Q: The target is glutathione transferase from Aspergillus.

Target sequence: MSLIPKIYGSISSTCTQRVLIVLEELGIDYELISINMRAGVQKSPAYLSEHNPFGVIPAYQDTDTKIFESRAICQYLTVKHGGHLTPPSDPVQVAGFYQAASVEYSYFDPPFKQLAYESLFKSMMGHGEPDASLVSIYQDQIRKCLDYYESILDKQDYLGGTTFSLVDSYHMPWIAFMAVLGLSTELESRKHLRAWWERVEARRSWRSVSGKS

Starting minibinder: MKKKVGEMNKEELRDLFFELAWIASDYIYKEPFDENDFNFELYAEMLRVYAKNLNEDPEAVEEAIKELLK

Folding the sequences together gives this model.
Amino acid sequence: MSLIPKIYGSISSTCTQRVLIVLEELGIDYELISINMRAGVQKSPAYLSEHNPFGVIPAYQDTDTKIFESRAICQYLTVKHGGHLTPPSDPVQVAGFYQAASVEYSYFDPPFKQLAYESLFKSMMGHGEPDASLVSIYQDQIRKCLDYYESILDKQDYLGGTTFSLVDSYHMPWIAFMAVLGLSTELESRKHLRAWWERVEARRSWRSVSGKS
Amino acid sequence: MKKKVGEMNKEELRDLFFELAWIASDYIYKEPFDENDFNFELYAEMLRVYAKNLNEDPEAVEEAIKELLK
């Protein structure tokens, strides 16, 4: 039995990449166990009972526990292994970190995945043509969130504070996918966001994860 | 970076479908896929949007799609 952590997922999955970035940042050896989506393995009774009752990837397992939800996995890894990806215990810095993480979960991730579905995957899945009104709404929500990030990054180098943290890693897979979503100008027109992306995409963790995909 | 859709052969375009499907599956419920019932016309439309967003040459894209649909 292997003693190193196992990640059940896919190198192309945005949520899996979120976890892999953190594993690479912390220097943790791991095994990526690729899930066969073509066979519906993530929806199988075995996967539902053993790994994730909601039937999505990624899922994590080590000798101590099994966890699903990519952001929870990332937090577990930093608590278990230590490191620089979370704030000091100071209440103000902790509050700022959790505020930034909550903004990512509430205002960044939802319109990105909604736009990806509506504008790109909906027709491929046979669910009809994109609804232009919905596409416009999701694009506006993204722009508002990126305007907020632009204002923050004028005053700090990273989204969660003065140093690279879990908050930055949560964003990186979707930011890398912006061109495919037709959002290249939204990244290029915001000089502080662009400078932030240049800093984080140059990290070995991202180069390792993105070079494999 | 990634190879352009207009430069991909039929096998590469089929591989791209499964790469993209993983991105969709993170947030969108999807039933198991049966390769024998794959609808290449619906995929071709998605490829046009994908390639347009990346500013690819539409004539090269249509030629690659034509080969895909043969």

A: All structures and binding effects discussed here are model predictions, not experimental measurements.

Q: What does R14I, in the binder's first helix, do?

A: Predicted affinity increases, and this variant becomes the parent, the design that further substitutions build on. Arg14 has no steady target contact, while Ile14 grazes target Arg38. Removing a positive charge near that arginine may ease repulsion.

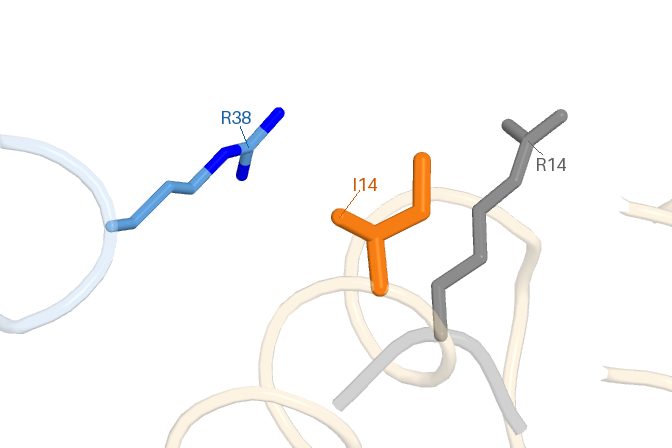
R14I beside target Arg38, with the old side chain gray, the new one orange and the target blue. Each close-up shows one of several predicted models, with close polar atoms joined by dashes; only those that persist from model to model count as bonds in the text.

Q: What about E35P, in a binder loop?

A: It ranks about the same, so the parent stays. Glu35's salt bridge to target Arg38 gives way to faint contact with target Met37 and Arg38, suggesting that this bridge contributes little overall.

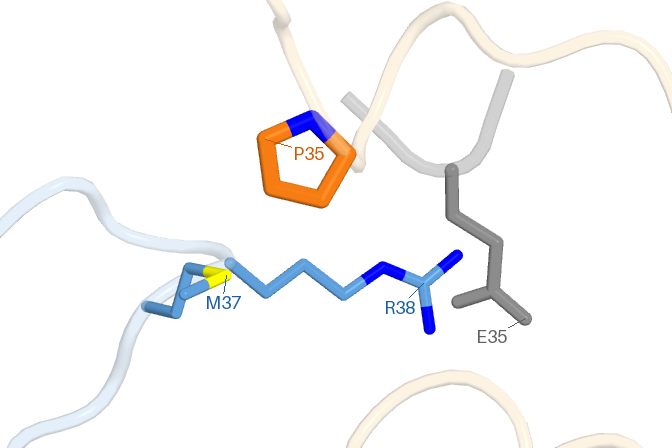
E35P near target Met37 and Arg38, with the old binder overlaid on the new pose.

Q: And N39L in the loop, with L42Q in the third helix?

A: Predicted affinity is essentially unchanged, and neither is kept. Leu39 sits more snugly against target Met124 than asparagine does, while Gln42 loses that methionine and retains target Ser123. The effects may cancel.

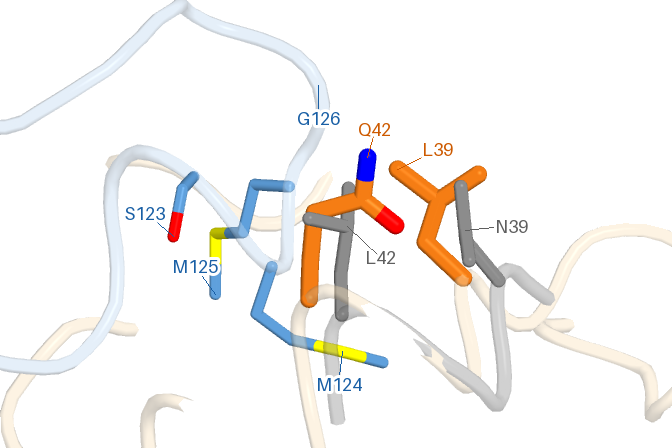
N39L and L42Q beside target Ser123, Met124, Met125 and Gly126.

Q: How do F18I in the first helix and F38L in the loop fare?

A: The pair is predicted to destabilize the complex greatly and is dropped. Phe18 rests against target Met37 and Arg38, and Phe38 against target Met124. Neither smaller replacement holds a steady contact, the pose shifts, and binder Asp15 loses its salt bridge to target Arg38. At least one ring probably provides important reach, but this step cannot say which.

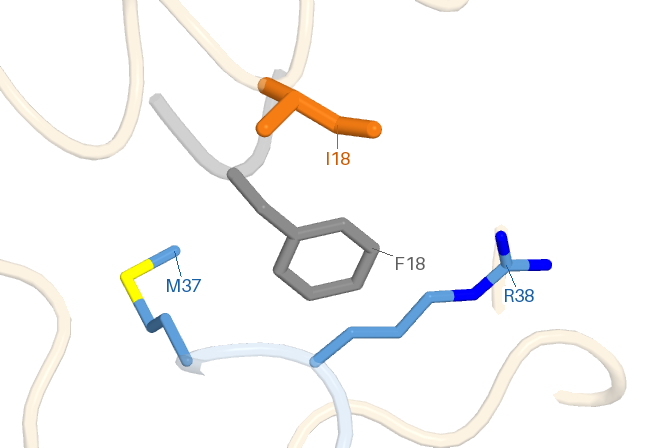
F18I beside target Met37 and Arg38.

Q: What happens with Y29F, in the second helix?

A: It ranks lower, so Tyr29 stays. A hydrogen bond from its backbone to target Lys43 disappears, and Phe29 leans on target Met37 instead. Since the substitution removes only a side-chain hydroxyl, any effect on that bond is presumably indirect.

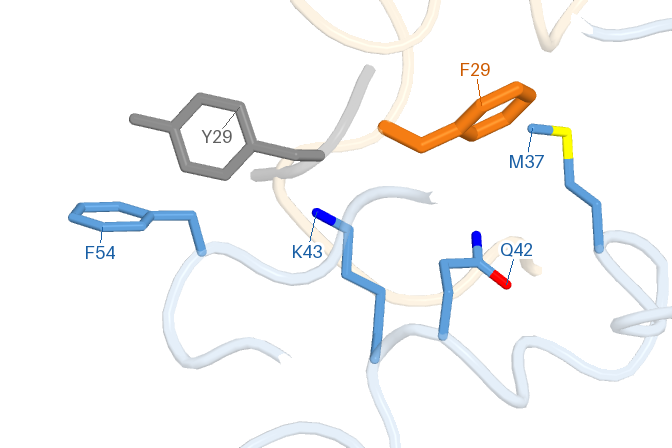
Y29F among target Met37, Gln42, Lys43 and Phe54.

Q: And I23D, in the first helix?

A: Predicted affinity is far higher, making this the new parent. Ile23 lies against target Thr14, Phe121, Trp174 and Phe177. Asp23 instead hydrogen-bonds to target Ser13 and Thr14 and to the backbone of Thr14 and Cys15. Hydroxyls and backbone amides at the start of a helix suit a carboxylate, which likely explains the gain. Elsewhere, binder Lys2 gains contact with target Ile11 and Ser12, and binder Phe18 with target Met125.

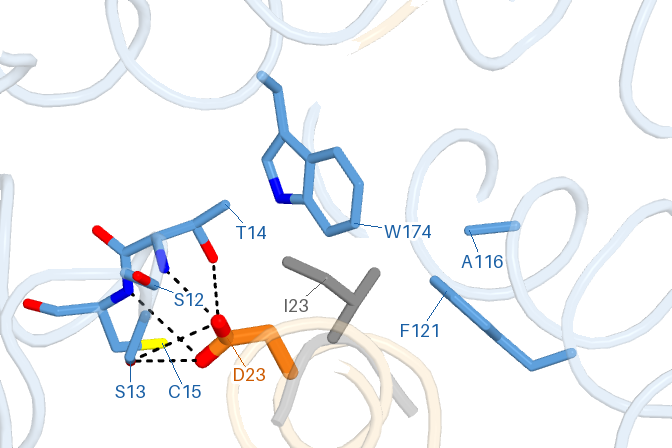
I23D with target Ser13, Thr14, Cys15, Phe121 and Trp174.

Q: What comes of F17Y in the first helix plus Y29W in the second?

A: The ranking holds steady, and the parent stands. Tyr17 keeps its contacts with target Phe121, Met124 and Met125 and adds a hydrogen bond to Phe121's backbone. Trp29 lies against target Met37, Gly40 and Lys43, but lacks the bonds Tyr29 now makes to target Gln42 and the Met37 backbone. Gains and losses may balance.

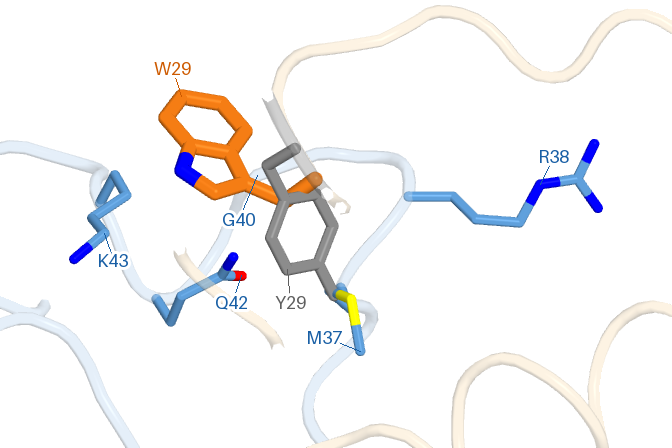
Y29W beside target Met37, Gly40, Gln42 and Lys43.

Q: What does N55G do in the loop after the third helix?

A: Predicted affinity stays level, so Asn55 remains. It only brushes target Lys212 and Ser213, and glycine still brushes Ser213, so there seems little to lose.

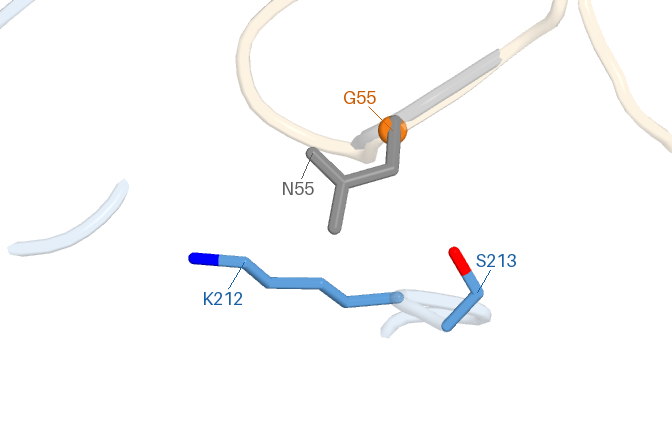
N55G near target Lys212 and Ser213.

Q: How about L42Y, in the third helix?

A: It ranks alongside the parent and is not adopted. Tyr42 preserves leucine's contact with target Met124, reaches target Leu120 and hydrogen-bonds to the backbone of target Ser119. The extra contacts bring no evident benefit.

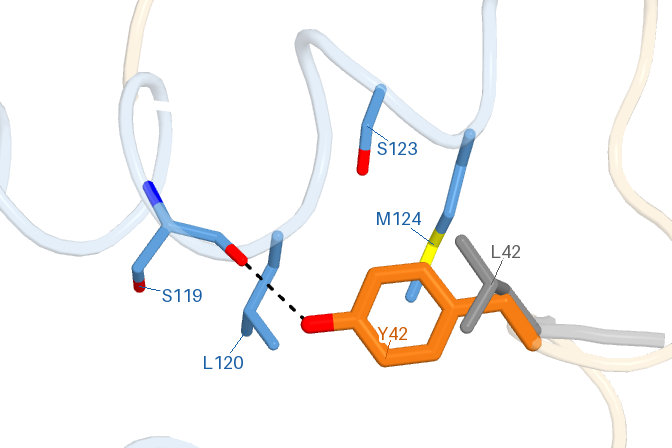
L42Y with target Ser119, Leu120, Ser123 and Met124.

Q: And W22S in the first helix, with Y27E in the second?

A: Together they are predicted to stabilize the complex, and both enter the parent. Trp22 touches target Met37, Gln42, Lys43 and Gly55 through Ile57, whereas Ser22 only skims Met37. Glu27 meets target Tyr117, as Tyr27 does, and binder Tyr29 gains contact with target Lys43. These contacts do not readily explain the improvement, and neither substitution can be credited alone.

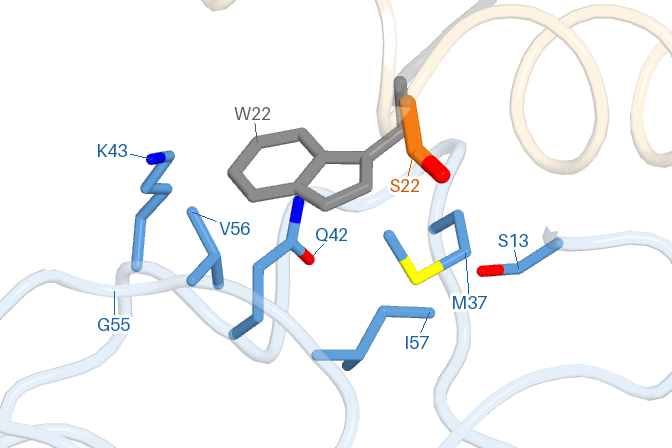
W22S among target Met37, Gln42, Lys43, Val56 and Ile57.

Q: What about I14W in the first helix and N39V in the loop?

A: Predicted affinity decreases sharply, so both are discarded. Trp14 still meets target Arg38, and Val39 keeps the packing and backbone hydrogen bond with target Met124. Elsewhere, binder Phe18 loses target Met125 and binder Tyr29 loses packing against target Met37, though other contacts form. The cause of so large a drop is unclear.

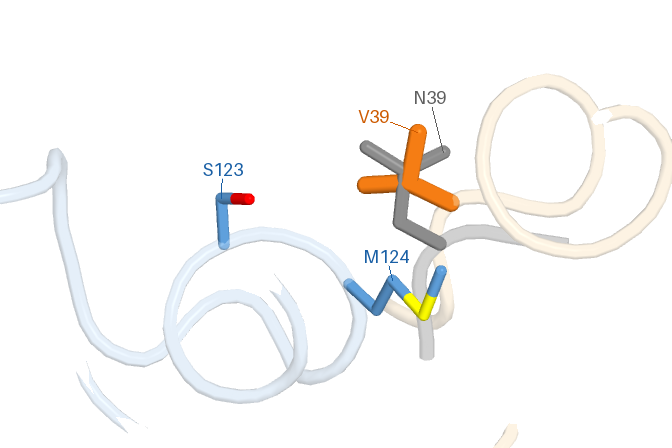
N39V beside target Ser123 and Met124.

Q: How does D23E, in the first helix, compare?

A: There is no appreciable change in predicted affinity, and Asp23 stays. Glu23 keeps the hydrogen bonds to target Ser13 and Thr14 and also bonds to the target Cys15 backbone. The site appears to accept a carboxylate at either length.

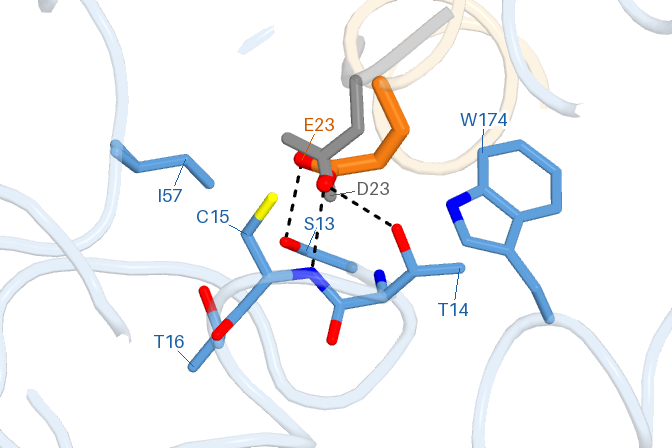
D23E beside target Ser13, Thr14 and Cys15.

Q: What does Y29F do on the present parent?

A: This time it ranks about the same, and is not kept. Phe29 loses the hydrogen bonds to target Gln42 and the Met37 backbone but still rests on target Met37 and Lys43. Given the earlier decrease, the hydroxyl's value seems to depend on the surrounding design.

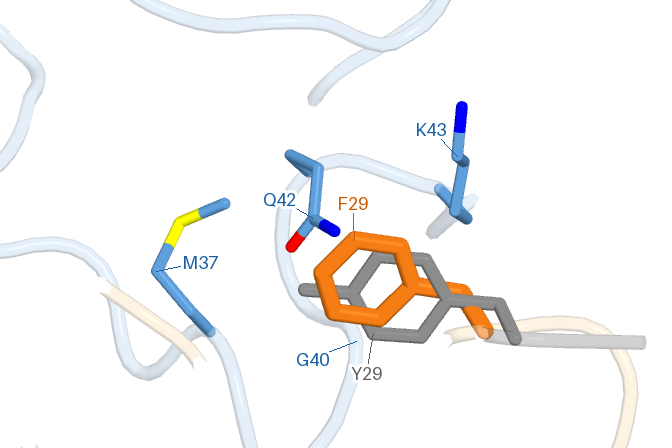
Y29F with target Met37, Gly40, Gln42 and Lys43.

Q: And the loop substitution D37T?

A: Predicted affinity is similar, leaving the parent in place. Either residue makes only glancing contact with target Met124, Met125 and Gly126, consistent with a peripheral position.

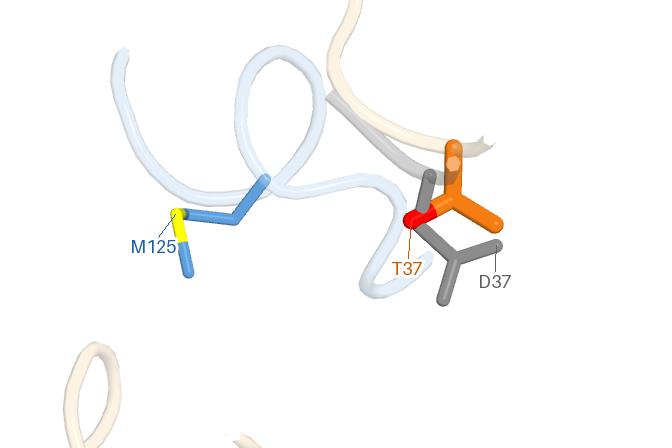
D37T near target Met125.

Q: What about M1Q at the binder's amino terminus, with F18W in the first helix?

A: The pair ranks level with the parent, which stays. Neither Met1 nor Gln1 steadily touches the target. Trp18 covers target Met37, Arg38 and Met125 just as Phe18 does, suggesting that either aromatic ring can span this patch.

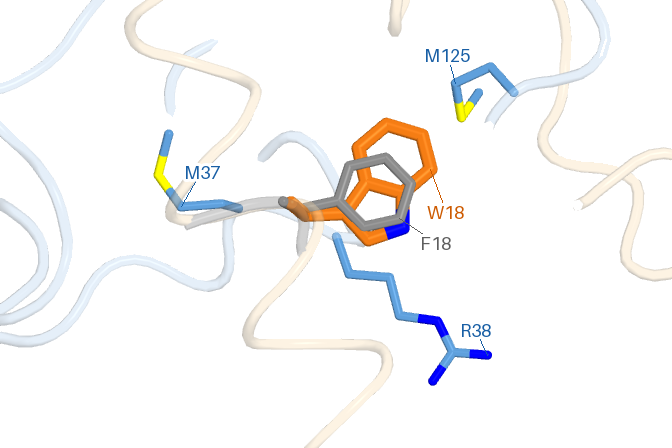
F18W against target Met37, Arg38 and Met125.

Q: How does N55G fare on this parent?

A: Again predicted affinity hardly moves, and Asn55 is retained. Glycine gives up a faint contact with target Lys212, and binder Asn53 loses its backbone hydrogen bond to that lysine, apparently at little cost.

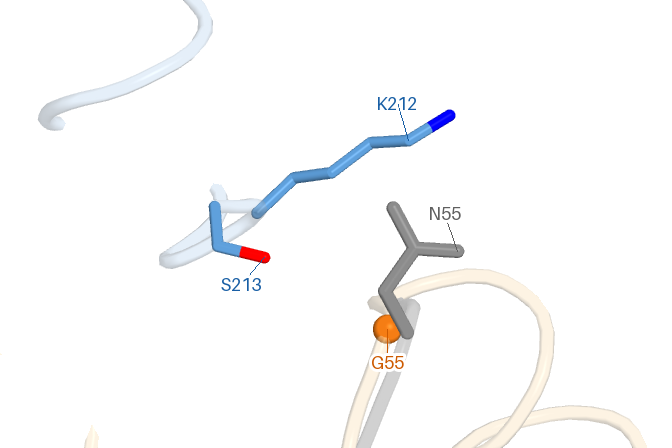
N55G beside target Lys212 and Ser213.

Q: Which design ranks best overall?

A: The one carrying R14I, W22S, I23D and Y27E. It ranks far higher than the start, and its interface is predicted with confidence.

Final sequence: MKKKVGEMNKEELIDLFFELASDASDEIYKEPFDENDFNFELYAEMLRVYAKNLNEDPEAVEEAIKELLK

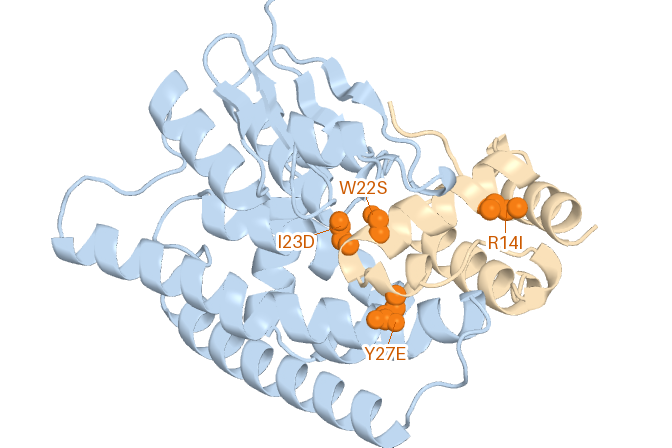
The final complex, with the target pale blue, the binder pale orange and side chains that differ from the start as orange spheres.

Q: What does this target want from a binder?

A: Most clearly, the predictions favor a carboxylate at binder position 23, either Asp or Glu, facing target Ser13, Thr14 and Cys15. They also prefer isoleucine to arginine at binder position 14, near target Arg38, which forms salt bridges with binder Glu11 and Asp15. Binder Ser22 and Glu27 are favored as a pair.

Much of the remaining interface is nonpolar. Aromatic rings at binder positions 17, 18 and 38 cover target Phe121, Met124, Met125 and Met37, while binder Met46, Val49 and Tyr50 gather around target Val180. Binder position 29 places another ring beside target Met37 and Lys43, with tyrosine the safest choice.

The predictions argue against shrinking binder Phe18 and Phe38 together to aliphatic residues, and against combining I14W with N39V. They give little reason to alter binder positions 35, 37 or 55, or to choose a side chain simply because it touches more of the target.